Client: The target is a BLUF domain-containing protein from Hyphomicrobiales: MIYYSRNAIKELQKPIKAEVRSILDQSARNNPPLGITGALLFNGTFFAQILEGDRKAVTETFCRISNDPRHTDIVIMEMRPIDRRRFSDWCLAFAGHSDEIDQLYVKYGLTVSFNPAKMTARSLLEFVDELFEHDEYVTRPCTDHAAIAAAVRAARA

The starting binder is: SARDALFNQIIRELEQAKATNQRLLAGPSTKKEMEDSIKKSHALQPKYLAKLPLMTKKQKNKILDVIEEILDVIPDLQVKMIFMNQ

The two are predicted to dock like this:
């Protein structure tokens, strides 16, 4: 499944870093037990996400995401069966500016910034693949963190 | 006692890891420094959770408190790394 949405964090007057922390924490807890892999891209205006996994798990995850007040105007770009995962885990990337990222925007027909509303699902996947060739733009939630927090909670009991 | 000496050693090592993470968050740091510190922080669990049966209840709870404080900073380090390429 591939969707984009409008980033509402700024309009809610919430600190962007705290909300990104919350997304990382929630993803580290929720995605691995459900077998969800993929990617989330964001800037100040948009979110775009790729979700891979069991059809029921992806659907339930999307329903939960669709009720999150931190984004609005959700548009499903694609929902299809896959034979093989494109992503080995779930990753986060900020679609910001660098010499490399700005060249990608031009290549994909974007003027100045990431805008998934001007892209096809295929072009978004290709953009993500090229961006993720550069490890410095990719952040993976700390799944060990969730396991350690659970172990600490258990040890206190 | 040998238990109290082990406890003091564990707390020293945990407080040092906590101080390192706080310094990397608050001051100049590279992505590699933060990644390495996160990896070290996660390695502390098997090292010290195995020692908890040797501790008193108060000592166990103190060790777990400092581990939680170290872990609570990790998402903030990840957020810092996310925005560093801007």
């Amino acid at each position: 499944m591939i969707y984009y949405s409008r980033n509402a964090i700024k309009e809610l007057q919430k600190p962007i870093k705290a909300e990104v922390r919350s997304i990382l924490d929630q993803s580290a807890r929720n995605n691995p037990p459900l077998g969800i892999t993929g990617a989330l891209l964001f800037n100040g205006t948009f979110f775009a996400q790729i979700l891979e996994g069991d059809r029921k798990a992806v659907t339930e995850t999307f329903c939960r995401i669709s009720n999150d007040p931190r984004h609005t105007d959700i548009v499903i770009m694609e929902m299809r069966p896959i034979d093989r995962r494109r992503f080995s885990d779930w990753c986060l990337a900020f679609a910001g500016h660098s010499d490399e990222i700005d060249q990608l925007y031009v290549k994909y027909g974007l003027t100045v910034s990431f805008n998934p509303a001007k892209m096809t699902a295929r072009s978004l996947l290709e953009f993500v693949d090229e961006l993720f060739e550069h490890d410095e733009y990719v952040t993976r939630p700390c799944t060990d963190h969730a396991a350690i927090a659970a172990a600490v909670r258990a040890a206190r009991a | 006692s040998a238990r109290d000496a082990l406890f003091n050693q564990i707390i020293r090592e945990l407080e040092q890891a906590k101080a390192t993470n706080q310094r990397l968050l608050a001051g100049p740091s590279t992505k590699k420094e933060m990644e390495d510190s996160i990896k070290k922080s996660h390695a502390l669990q098997p090292k010290y959770l195995a020692k908890l049966p040797l501790m008193t209840k108060k000592q166990k709870n103190k060790i777990l408190d400092v581990i939680e404080e170290i872990l609570d900073v990790i998402p903030d380090l990840q957020v810092k790394m996310i925005f560093m390429n801007q």

Where do they meet?

Consultant: The binder's third helix lies across the target, from Val152 and Arg156, past Arg21, to a hydrophobic patch around Val20, Phe42 and Leu92. Its second helix meets target Asp144 and Ile148. All structures and outcomes here are unverified predictions from a model. Each variant is built on the baseline, the best design so far.

Client: Judge the I82F, F83M variant: does predicted binding drop?

Consultant: Yes, it drops, and its placement becomes uncertain. Binder Ile82 and Phe83 normally cover the hydrophobic patch, both touching target Phe42. The replacements are also nonpolar, so shape may matter. The baseline stays.

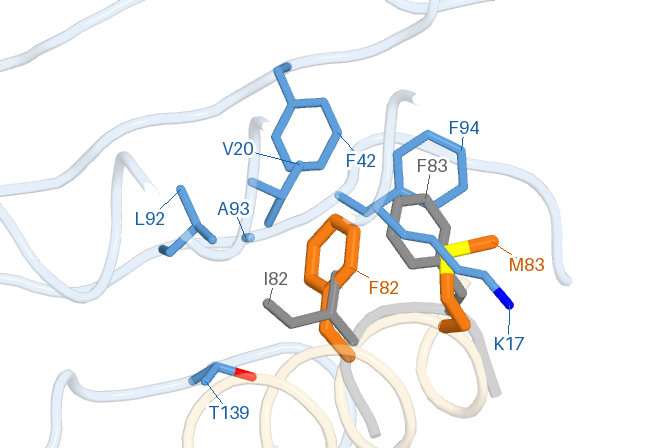
I82F and F83M overlaid on the earlier pose near target Val20, Phe42 and Leu92, with old side chains gray, new ones orange and target residues blue. Here and below, any dashes link polar atoms that lie close in one sampled model; a bond that most other predictions lack is treated as absent in the text.

Client: Tell me whether H42R with D72S affects binding.

Consultant: It seems to: predicted binding weakens, with no reliable arrangement. Binder His42 lies against target Cys142, Asp144 and Ile148, while binder Asp72 has a backbone hydrogen bond with target Arg21. Shedding negative charge near that arginine could hurt, but either replacement may be responsible.

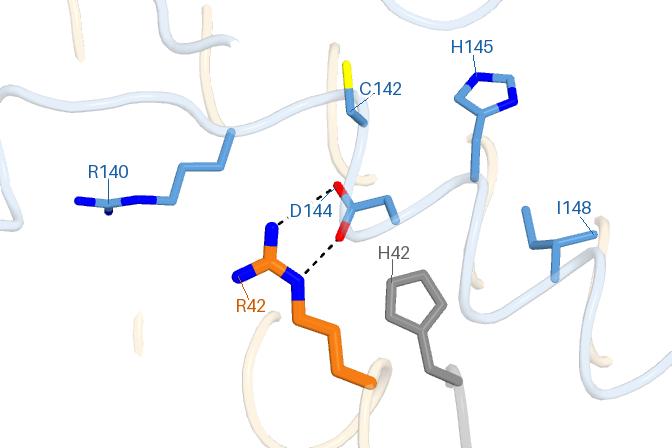
H42R near target Cys142, Asp144 and Ile148.

Client: Claim: P75K, Q78S and F83Q together beat the baseline. Agree or disagree?

Consultant: Disagree; the variant is predicted to bind worse and isn't placed reliably. It puts a positive charge beside target Arg21, shortens the binder glutamine that bonds to target Arg140's backbone, and swaps a ring on the hydrophobic patch for a polar group. Any could be costly.

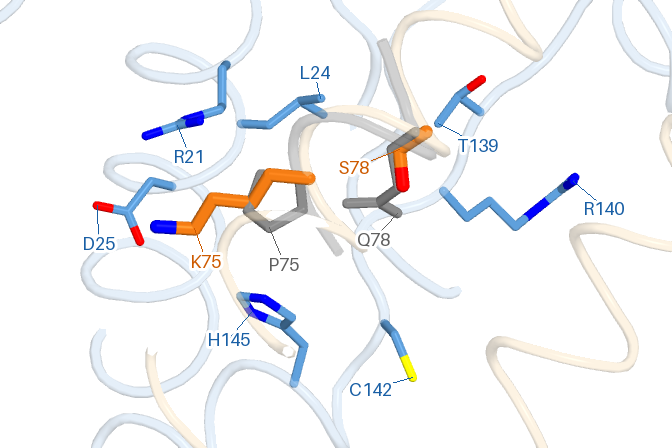
P75K and Q78S near target Arg21, Asp25 and Arg140.

Client: In the model, do D65L and E68L tighten or loosen the complex?

Consultant: They loosen it greatly, leaving its geometry in doubt. Binder Asp65 and Glu68 both form salt bridges with target Arg156. Leucine cannot, which probably explains the loss.

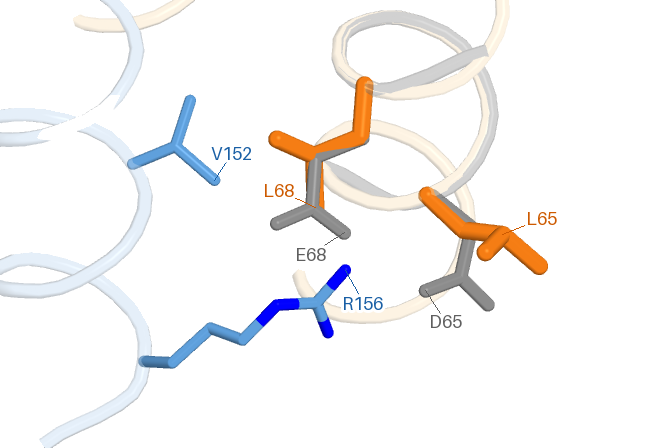
D65L and E68L overlaid on the earlier pose beside target Val152 and Arg156.

Client: Does predicted binding fall with D36E and H42Q?

Consultant: No, it holds steady, and the baseline stays. Binder position 36 has no consistent target contact either way. Binder Gln42 keeps the histidine's contact with target Cys142 but loses Asp144 and Ile148, so those histidine contacts seem dispensable.

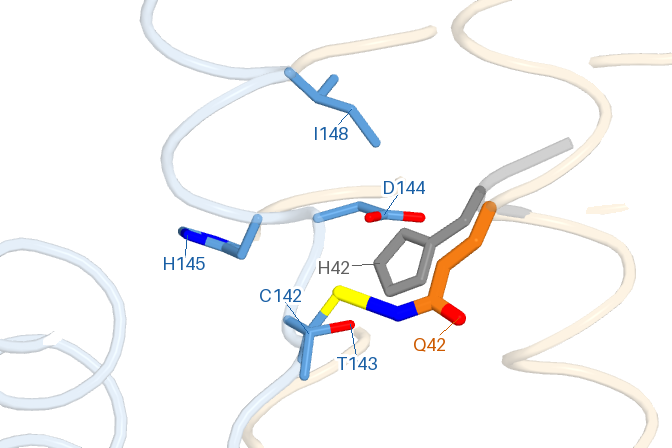
H42Q near target Cys142, Asp144 and Ile148.

Client: Do K60I and V79T affect binding?

Consultant: They seem to: predicted binding weakens sharply, and no dependable pose emerges. Isoleucine lacks the amine with which binder Lys60 can bond to target Ala155's backbone. Threonine brings a hydroxyl where binder Val79 nestles against target Val20 and the Lys17 and Arg21 side chains. Their effects can't be separated.

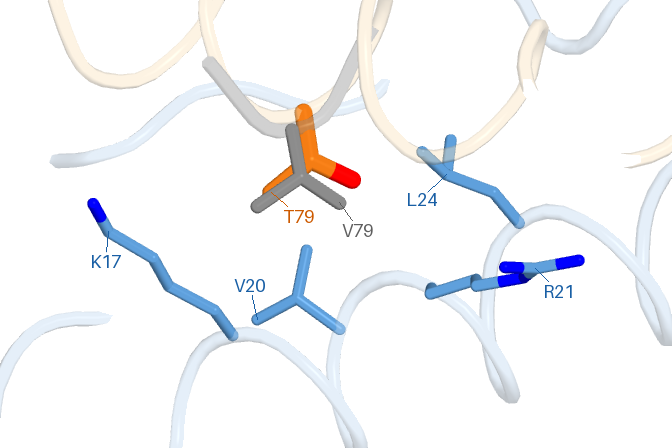
V79T overlaid on the earlier pose among target Lys17, Val20 and Arg21.

Client: Suppose I claim that K60I, E68Y and F83K make a better binder.

Consultant: I disagree; the prediction is far worse, with the position unresolved. The variant gives up the side chains that bond to target Ala155 and Arg156, and puts a charge on the hydrophobic patch near target Lys17. The damage may be spread along the helix.

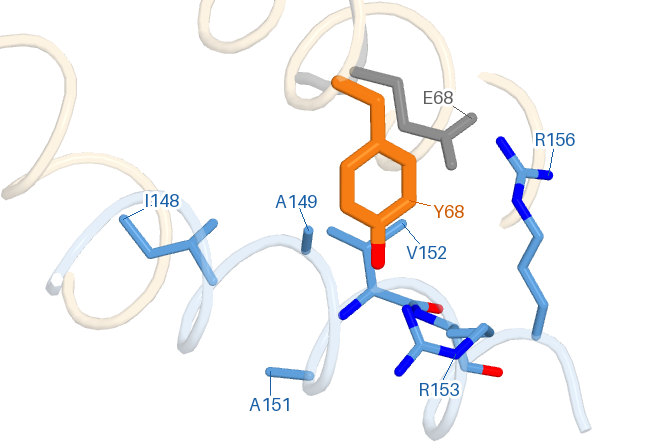
E68Y overlaid on the earlier pose near target Val152 and Arg156.

Client: Is the modelled complex tighter or looser with L64A and D76A?

Consultant: Looser, and its arrangement is unsure. Binder Leu64 rests on target Val152, Ala155 and Arg156, and binder Asp76 pairs with target Arg21. Alanine is probably too short for the first role and has no charge for the second.

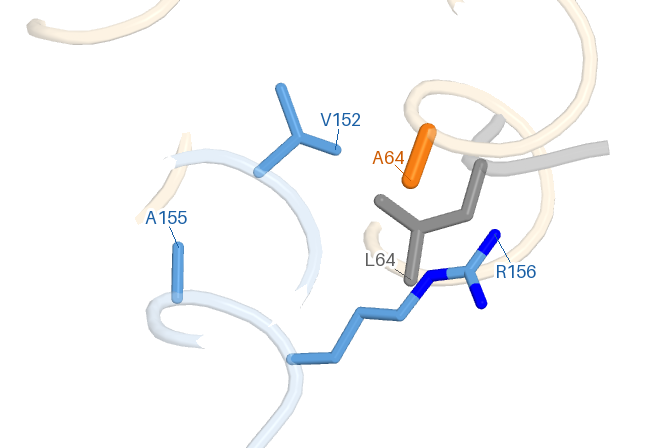
L64A beside target Val152, Ala155 and Arg156.

Client: Judge H42Q with P46K: does predicted binding drop?

Consultant: No, it climbs substantially, and this becomes the baseline. Binder Pro46 had no consistent target contact, whereas Lys46 forms a salt bridge with target Asp144 and lies against Ile148. Binder Gln42 touches just Ile148, and binder Gln86 gains hydrogen bonds to the target backbone at Phe94 and Gly96. Since H42Q made little difference alongside D36E, the lysine is the likelier cause. Removing a proline may also steady the helix.

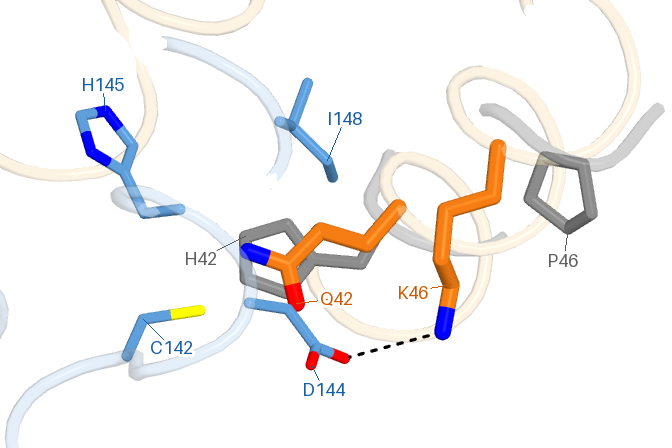
H42Q and P46K near target Asp144 and Ile148.

Client: Tell me whether Q42M with Q78A affects binding.

Consultant: It doesn't appear to in the model, so neither is kept. Binder Met42 spreads beyond target Ile148 to Cys142, Asp144 and His145, while binder Ala78 loses the hydrogen bond to target Arg140 and only grazes the surface. Gain and loss may cancel, or both may be minor.

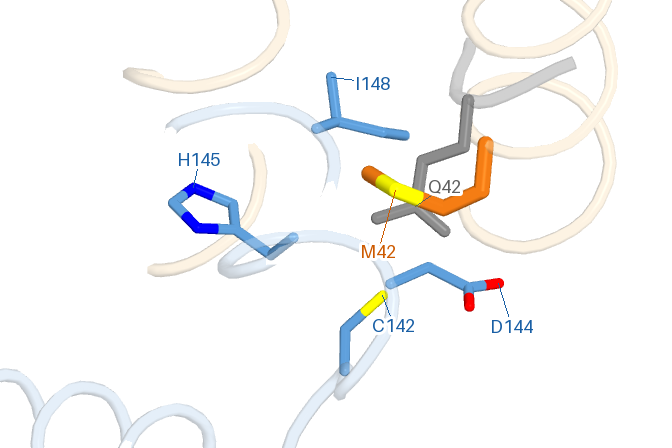
Q42M near target Cys142, Asp144, His145 and Ile148.

Client: Claim: the I74V, V79L variant is better than the baseline. Agree?

Consultant: No; it is predicted to bind worse. Binder position 74 still touches target His145, and position 79 still meets target Lys17, Val20 and Arg21. The contacts don't explain the decline.

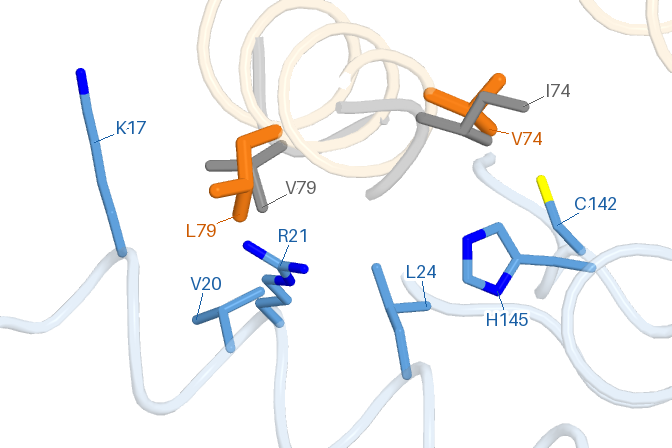
I74V and V79L near target Val20, Arg21 and His145.

Client: In the model, do I74L, Q78D and Q86I tighten or loosen things?

Consultant: They loosen the complex considerably. Binder Leu74 drops away from target His145, and binder Asp78 touches target Thr139 instead of bonding to Arg140. Binder Ile86 stays against target Phe94 but loses the glutamine's hydrogen bonds to the backbone of Phe94, Gly96 and His97. Binder Phe83 also leaves target Phe94. The lost polar contacts plausibly contribute.

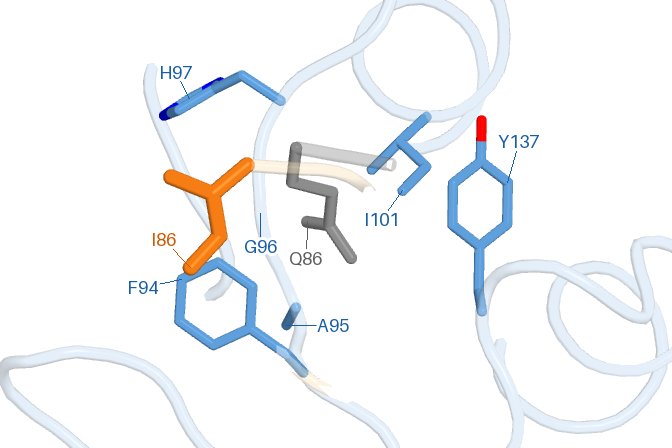
Q86I near target Phe94, Gly96 and His97.

Client: Does predicted binding drop with E68A and V79A?

Consultant: Yes, steeply, and the binder has no trustworthy placement. Alanine at 68 cannot pair with target Arg156, and at 79 it offers less nonpolar surface to target Val20. Either could undermine the fit.

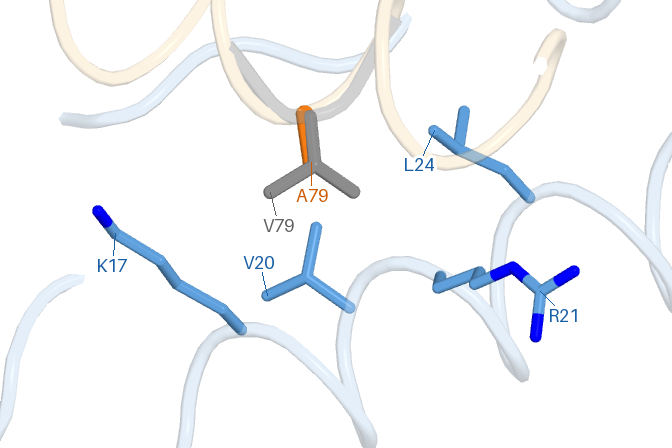
V79A overlaid on the earlier pose among target Lys17, Val20 and Arg21.

Client: Do L64F, D65N and V79L make a difference?

Consultant: They seem to: predicted binding weakens greatly, and the pose is doubtful. Binder Asn65 lacks the charge that paired with target Arg156, while the larger residues at 64 and 79 may crowd target Val152 and Val20. V79L also featured in an earlier decline, though never alone.

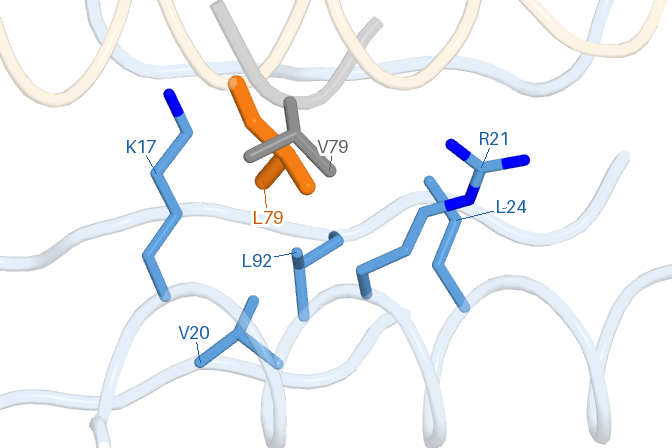
V79L near target Lys17, Val20 and Arg21.

Client: Claim: P75Q with Q78W improves on the baseline. Agree or disagree?

Consultant: Disagree; the prediction is about equal, so the baseline stands. Binder Gln75 keeps the proline's contacts with target Arg21 and His145 and adds Asp25. Binder Trp78 trades the hydrogen bond to target Arg140 for contact with Thr139, Pro141 and His145. A large ring apparently fits here.

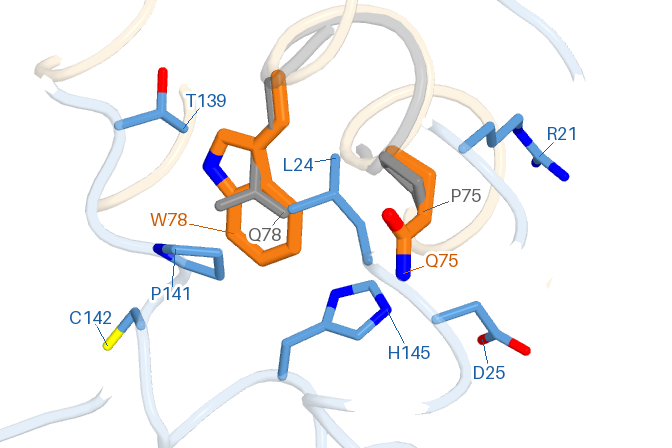
P75Q and Q78W near target Arg21, Asp25, Pro141 and His145.

Client: In the model, do A26K, N61D and Q78W tighten or loosen the complex?

Consultant: They tighten it markedly, and all are kept. Binder position 26 has no consistent target contact, and position 61 only brushes target Arg156 before and after, although aspartate's charge may suit it. Binder Trp78 again gives up the Arg140 bond and meets target Thr139, Pro141 and His145, but now also reaches Leu24 and Ala28. Binder Leu49 gains contact with target Ile148 and Ala151. The ring's broader fit, with Pro75 retained, may explain the gain, but no variant isolates it.

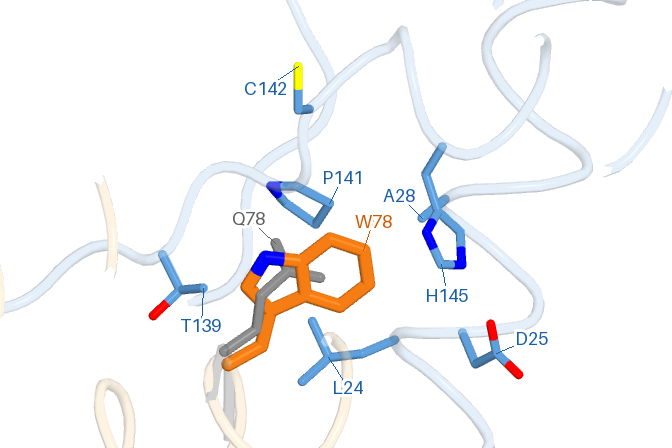
Q78W among target Leu24, Ala28, Thr139, Pro141 and His145.

Client: Which design is best overall?

Consultant: That last one, carrying A26K, H42Q, P46K, N61D and Q78W. It is predicted to bind far better than the start, with a confidently modelled interface: SARDALFNQIIRELEQAKATNQRLLKGPSTKKEMEDSIKKSQALQKKYLAKLPLMTKKQKDKILDVIEEILDVIPDLWVKMIFMNQ

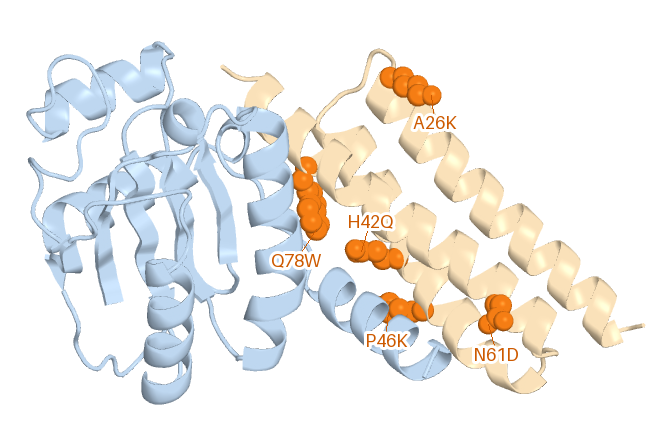
The final complex, with the target pale blue, the binder pale orange and side chains that differ from the start as orange spheres.

Client: So what does this target want from a binder?

Consultant: The predictions favor nonpolar side chains of the right shape along the third helix: Leu64 against target Val152, Val79 against target Val20, and Ile82 and Phe83 over the patch around target Phe42. They also favor a broad ring at 78, with Pro75 retained, reaching from target Leu24 to Pro141.

Around these, they favor complementary charges: binder Asp65 and Glu68 for target Arg156, Asp76 for target Arg21, and Lys46 for target Asp144. Binder Lys60 and Gln86 offer polar groups to the target's backbone, although Gln86's bonds vary between designs. Binder position 42 looks tolerant of histidine, glutamine or methionine.

The predictions argue against removing those acids, putting polar groups on the hydrophobic patch, or resizing the residues at 64 and 79. Because replacements always came in combination, each single-position preference remains an inference.